# Side-chain replacements in a nanobody against a DUF5640 protein

A loop phenylalanine stood out in the site on the target, a DUF5640 domain-containing protein from Dyadobacter: three side chains of the starting nanobody gathered around it.

Target sequence: MKQILIILLGFFIISCSGNSQGDSVKNKYVGEWDKVKGKASTLTIYEENDGLFLKYSKGDKYPLKFEKEGNYYSAVTGFGATPLLIENNVLEINGTKYQKR

Starting nanobody: EVQLVESGGGLVQPGGSLRLSCAASGSISDVIAMAWYRQAPGKGRELVAGITSGGSTKYADSVKGRFTISRDNAKNTLYLQMNSLRPEDTAVYYCAFIKIDYKRASVKTYWGQGTLVTVSS

A model of the two together, with the target as the first chain:
């Protein structure tokens, strides 16, 4: 009985530590990114007040929301969210690919 | 603080057109998106059309091809051109401006008081 309760409390504590995984993922995103194909453009992902933000070179900015289930960030507009997916150090947003500078 | 005033609602026959306007005043810095929502009697508020500061648009399936969202940044005004109106478009239409909240890494939505659109023969 006491061993089972300790395991359950440990499980809840481990579940609450998801923020550490988010911090590790932040480092993959933070930086400046250059568009791989087509007309040159850039974007910046930066941290402010323990949150991540995306800024396009045109000046439009979006807060990023961490998606725990897929371990990735999405850009939030208030009427939708757009996944920011990183694979092999390439960032993809709506089919557009960026390489970290 | 942002204040929003909608106008352009009214009574119109099926197949008719209306143009809604939403004039914004106050602090509009860090607005990342603007949208029109609507609420029919007994229903929840639903997105009709949205436009991001980068110019990307989104439309509800029920209004695609009939409604057009646009904006005039110099006048801080959001528009909804509504063509080929149907009785099921009857609702109170609300303007929304979405601002980034840097402290919370989130957004805050500002709403107008709404403008009634009635489509009836």
């Amino acid at each position: 009985m006491k061993q089972i309760l300790i395991i359950l409390l440990g499980f809840f504590i481990i579940s609450c530590s998801g923020n550490s995984q988010g911090d590790s993922v932040k480092n993959k995103y933070v930086g400046e990114w250059d568009k791989v194909k087509g007309k040159a453009s850039t974007l910046t992902i930066y941290e402010e007040n323990d949150g991540l933000f995306l800024k396009y070179s045109k000046g439009d900015k979006y807060p990023l929301k961490f998606e725990k289930e897929g371990n990735y960030y999405s850009a939030v507009t208030g009427f939708g969210a757009t996944p920011l997916l990183i694979e092999n150090n390439v960032l993809e947003i709506n089919g557009t690919k960026y390489q970290k500078r | 603080e942002v204040q929003l005033v909608e106008s352009g609602g009214g009574l119109v026959q099926p197949g008719g057109s209306l143009r809604l306007s939403c004039a914004a005043s106050g602090s509009i810095s860090d607005v990342i998106a603007m949208a029109w929502y609507r609420q029919a009697p007994g229903k929840g508020r639903e997105l009709v059309a949205g436009i991001t500061s980068g110019g990307s648009t989104k439309y509800a399936d029920s209004v695609k091809g009939r409604f057009t969202i646009s904006r005039d940044n110099a006048k801080n005004t959001l528009y909804l051109q509504m063509n080929s109106l149907r009785p099921e478009d009857t609702a109170v239409y609300y303007c929304a401006f979405i601002k980034i909240d840097y402290k919370r890494a989130s957004v805050k939505t500002y709403w107008g008081q709404g403008t009634l659109v009635t489509v009836s023969s």

All structures and binding changes came from computational modelling, not measurement. Each candidate was compared with the parent sequence, the best design up to that point. Replacements were always in the binder, and numbering runs sequentially along each chain rather than by an antibody scheme.

## G50N and I98V

Together, G50N and I98V greatly weakened predicted affinity for the target. Binder G50 in CDR2 had grazed target F79, and binder I98 in CDR3 had rested on target G78. The candidate could not be placed reliably, and the two effects could not be separated.

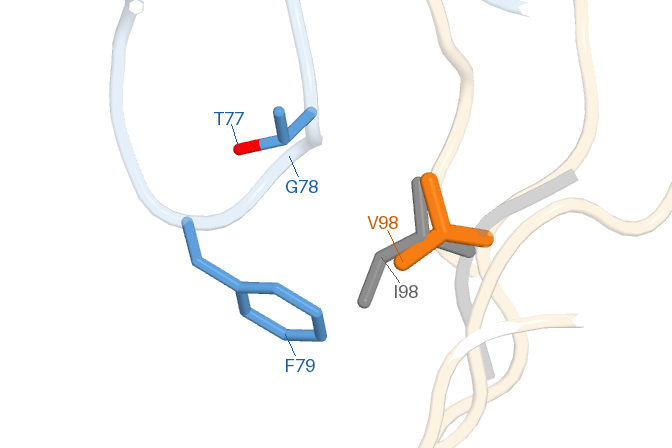
I98V near target T77, G78 and F79, with the old side chain gray, the new one orange and target residues blue. The close-ups each come from a single predicted structure, whose polar contacts are dashed; the text follows the consensus of the predictions, so the two can differ.

## I100V

In the I100V candidate, the binder's predicted hold on the target was weaker. This CDR3 isoleucine had lain against target F53, K61, Y62 and P63. No dependable pose emerged, but valine, one carbon smaller, may have covered that patch less fully.

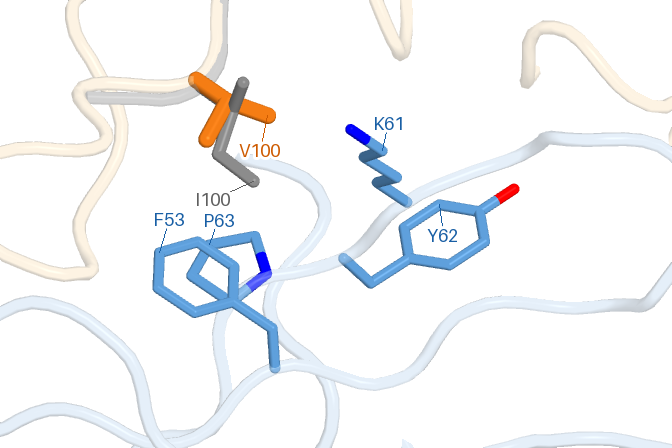
I100V with target F53, K61, Y62 and P63.

## I98Q

With I98Q, the modelled interaction was greatly weakened. The binding geometry was uncertain, though a polar amide may have been a poor substitute for hydrocarbon against target G78.

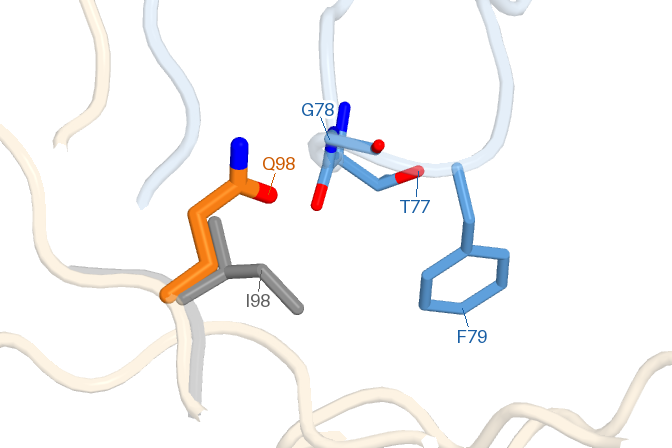
I98Q laid onto the earlier design's pose, with target T77, G78 and F79.

## I51F

Introduced into the parent sequence, I51F produced a large loss in predicted binding. This CDR2 residue had only brushed target F79, so its contacts did not explain the loss. The candidate had no reliable pose; the ring may have disturbed the nanobody's own packing.

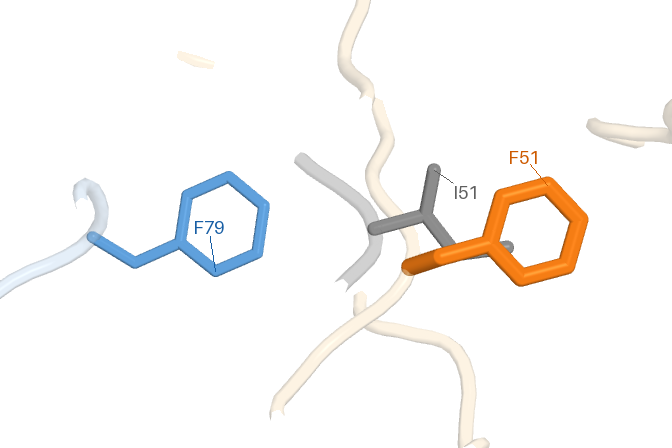
I51F beside target F79.

## I98Y

For I98Y, predicted binding improved. Tyrosine kept the contact with target G78 and also reached F79. Glycine leaves the backbone accessible to a flat ring, which probably suited this loop. The replacement was carried forward.

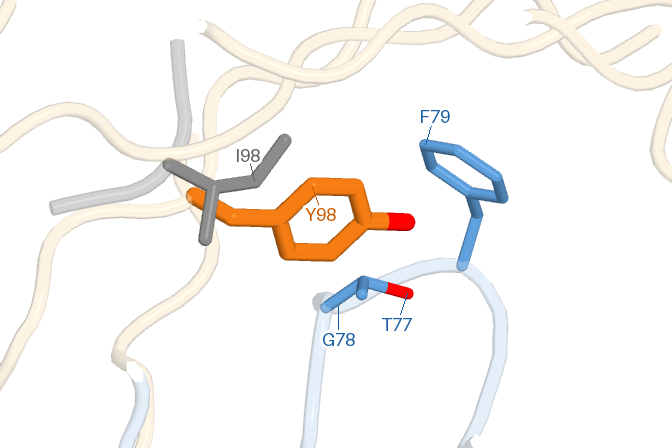
I98Y with target T77, G78 and F79.

## G54D and Y102E

Much weaker binding was computed for G54D with Y102E. In CDR2, the new aspartate met target Y56 and made a backbone hydrogen bond to target Y62, which glycine had scarcely touched. In CDR3, the tyrosine's packing on target F53 and K61 disappeared, and glutamate found no steady partner. That loss may have dominated, although this candidate isolated neither replacement.

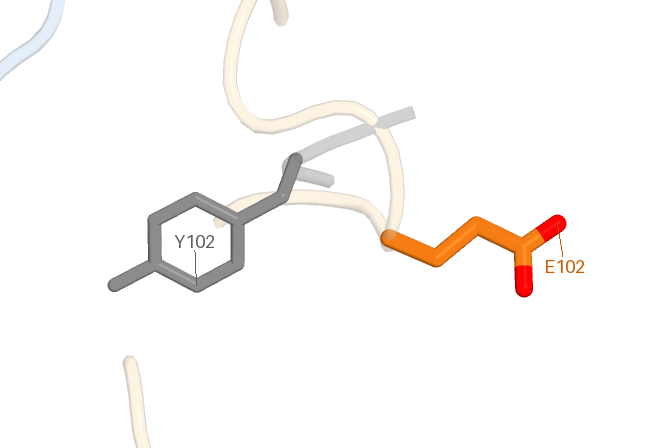
Y102E, with the old binder laid onto the new pose and no target residue close enough to draw.

## G55L and Y102E

Together, G55L and Y102E greatly improved predicted affinity. Where glycine in CDR2 had made no lasting contact, leucine lay against target Y56, Y62 and T82, with a backbone hydrogen bond to target N94. Binder E102 this time retained the packing on target F53 and K61 and formed a salt bridge with K61, despite the like charge of nearby target E48. Binder I32 also gained contact with target D60.

New hydrophobic burial and charge pairing could both have contributed. Both replacements joined I98Y in the parent sequence.

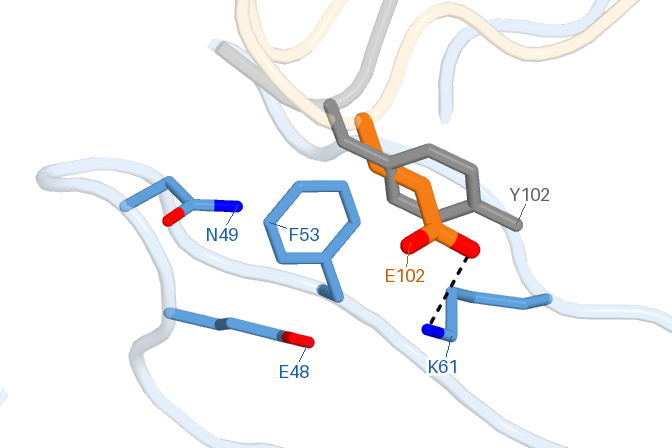
Y102E with target E48, N49, F53 and K61.

## L55S and I100L

In the candidate with L55S and I100L, the binder's modelled hold was weaker. Serine lost all the steady contacts of binder L55. Leucine at position 100 kept target K61 and P63 but lost F53 and Y62, and packing by binder I32, A33 and E102 also diminished. Reduced size at one position and altered branching at the other may each have loosened the fit.

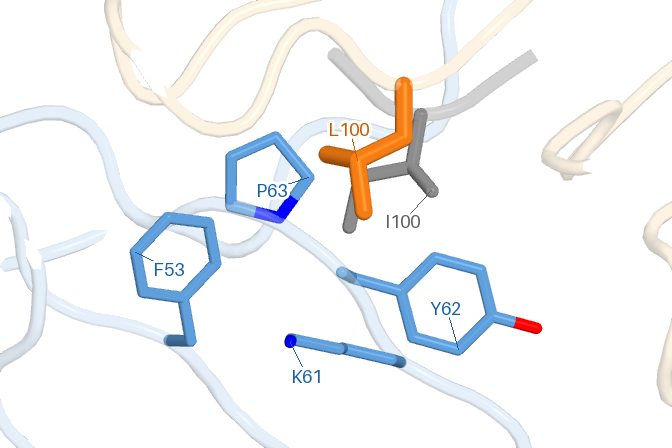
I100L with target F53, K61, Y62 and P63.

## I51N

With I51N, the predicted interaction was essentially preserved. Asparagine, like isoleucine, only skimmed target F79, suggesting that this position tolerated polarity better than the bulk of phenylalanine. The replacement was not kept.

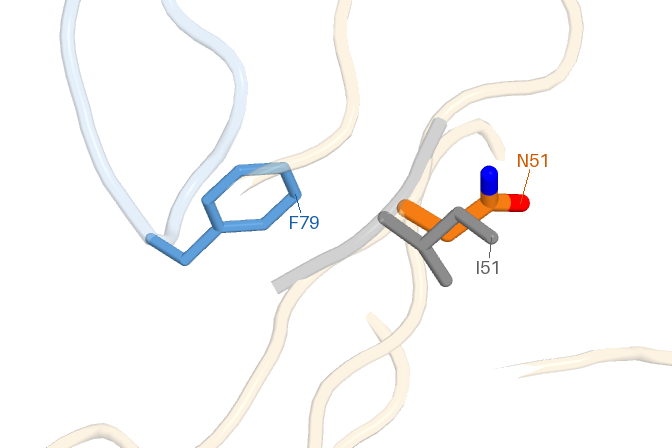
I51N beside target F79.

## T52L

Introduced into the parent sequence, T52L produced a large loss in computed binding. The CDR2 threonine had nestled among target Y62, T77 and F79. Leucine was plausibly too large for that space, though no trustworthy pose was available to confirm it.

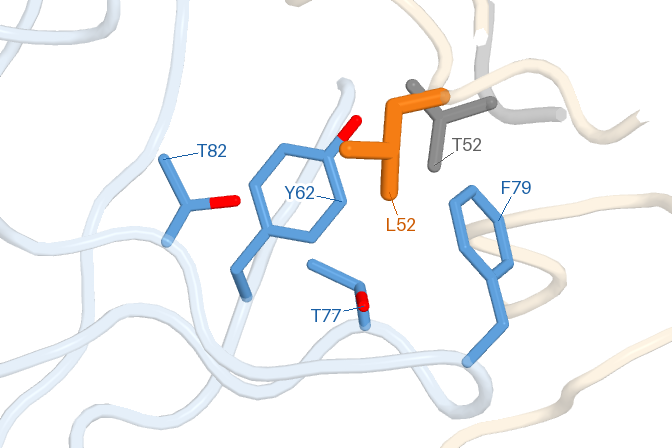
T52L with target Y62, T77, F79 and T82.

## L55S and K58L

For L55S with K58L, predicted binding worsened sharply. The pair removed both the leucine that had covered target Y56, Y62 and T82 and the CDR2 lysine that had leaned on target F79. The new complex could not be modelled with confidence, and either change may have been responsible.

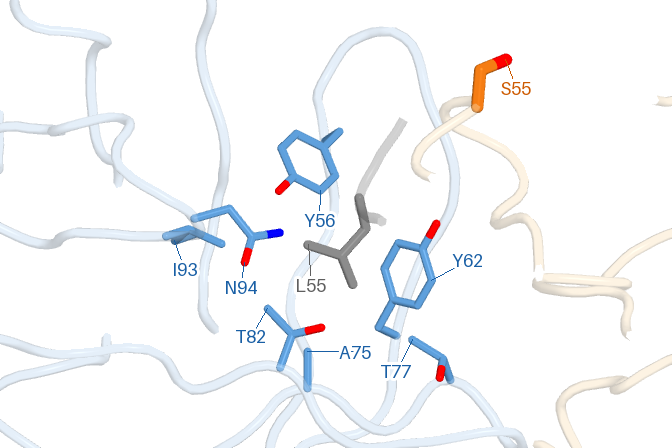
L55S laid onto the earlier design's pose, with target residues including Y56, Y62, T82 and N94.

## Y98V

Much weaker binding was computed for Y98V. Valine touched target T77 and G78 but no longer reached F79, and binder A33 lost target T77. New hydrogen bonds from binder I32 to target Y62, and from binder S53 to target D60 and Y62, evidently did not compensate. This supported the value of a ring spanning target G78 and F79.

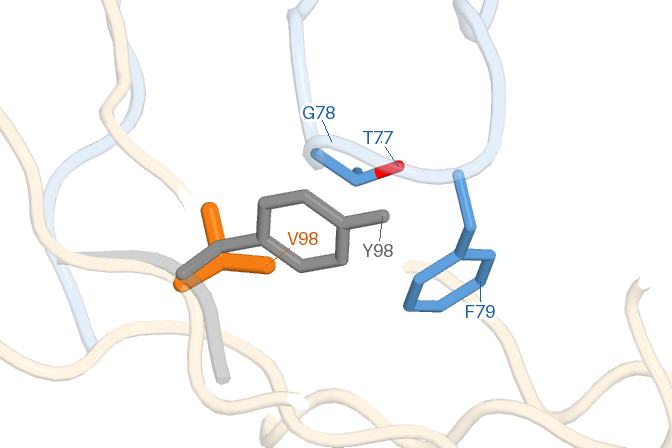
Y98V with target T77, G78 and F79.

## G54D

On its own, G54D improved predicted affinity. In place of a glancing contact with target Y62, aspartate packed against target Y56, G59 and Y62. It hydrogen-bonded to the backbone of target D60 and, through both side chain and backbone, to Y62. These bonds apparently outweighed repulsion from D60, suggesting that aspartate was not inherently unfavorable in its earlier pairing with Y102E. G54D entered the parent sequence.

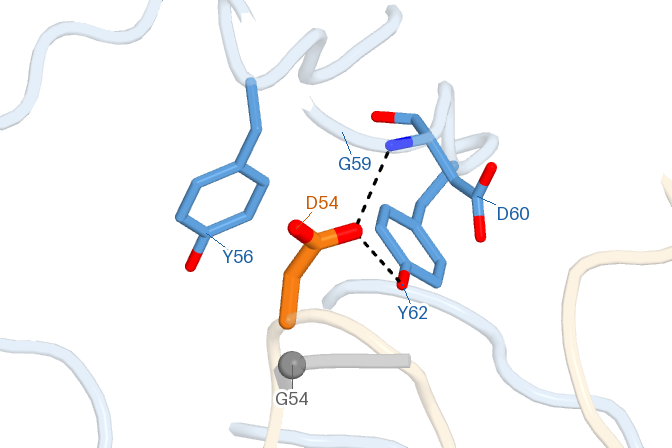
G54D with target Y56, G59, D60 and Y62.

## D54N and K58Y

In the candidate with D54N and K58Y, the binder's predicted hold was far weaker. No reliable pose was obtained. Asparagine could have upset the hydrogen bonds to target D60 and Y62 by exchanging an acceptor for a donor, or tyrosine could have crowded target F79.

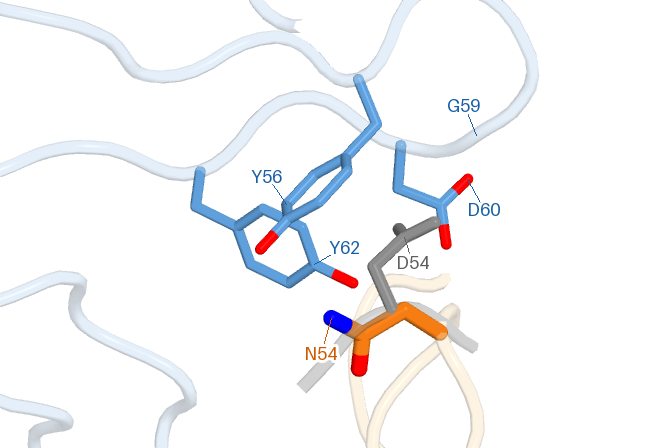
D54N laid onto the earlier design's pose, with target Y56, G59, D60 and Y62.

## I32W

With I32W, the modelled interaction was greatly weakened. Tryptophan in CDR1 kept the contacts with target D60 and Y62 and added P63. However, binder E102, A105 and V107 lost their packing on target K61, F53 and P63, respectively, suggesting that the large ring displaced CDR3.

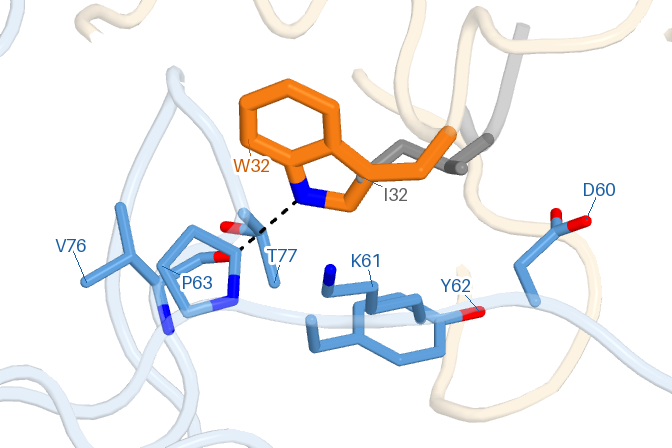
I32W with target residues including D60, Y62 and P63.

## S53T

Introduced into the parent sequence, S53T produced little net change in predicted binding. Threonine retained the CDR2 serine's hydrogen bond to target D60, consistent with their shared hydroxyl. A new salt bridge from binder K75 to target D60 brought no evident benefit, and the replacement was not kept.

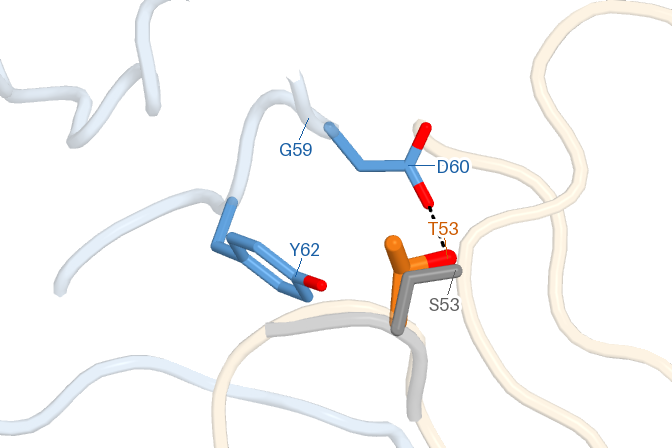
S53T with target G59, D60 and Y62.

## The resulting design and the target's preferences

The best design carried G54D, G55L, I98Y and Y102E. Its interface was modelled with confidence, and its predicted binding was far better than that of the starting nanobody.

Final sequence: EVQLVESGGGLVQPGGSLRLSCAASGSISDVIAMAWYRQAPGKGRELVAGITSDLSTKYADSVKGRFTISRDNAKNTLYLQMNSLRPEDTAVYYCAFYKIDEKRASVKTYWGQGTLVTVSS

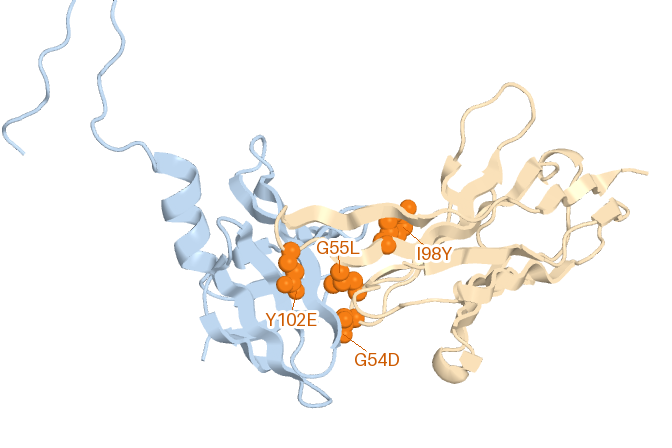
The final complex, with the target pale blue, the binder pale orange and side chains that differ from the start as orange spheres.

The predictions favored enclosing target F79 with binder A33, A35, L47, T52 and K58, plus an aromatic residue at position 98. Around target Y56 and Y62, they favored a hydrogen-bonding aspartate at binder position 54 and a hydrophobic leucine at 55, with either serine or threonine at 53 facing target D60. Along target F53 and K61 to P63, isoleucine suited binder position 100, and glutamate at 102 paired with target K61. The evidence for binder L55 and E102 came only from combined replacements.

The predictions disfavored added bulk at binder positions 32, 51 and 52, valine or glutamine at 98, and shortening at 100. Candidates with serine at 55 or without lysine at 58 also fared worse, always alongside another change. Overall, the modelled target rewarded new contacts that left the existing packing intact.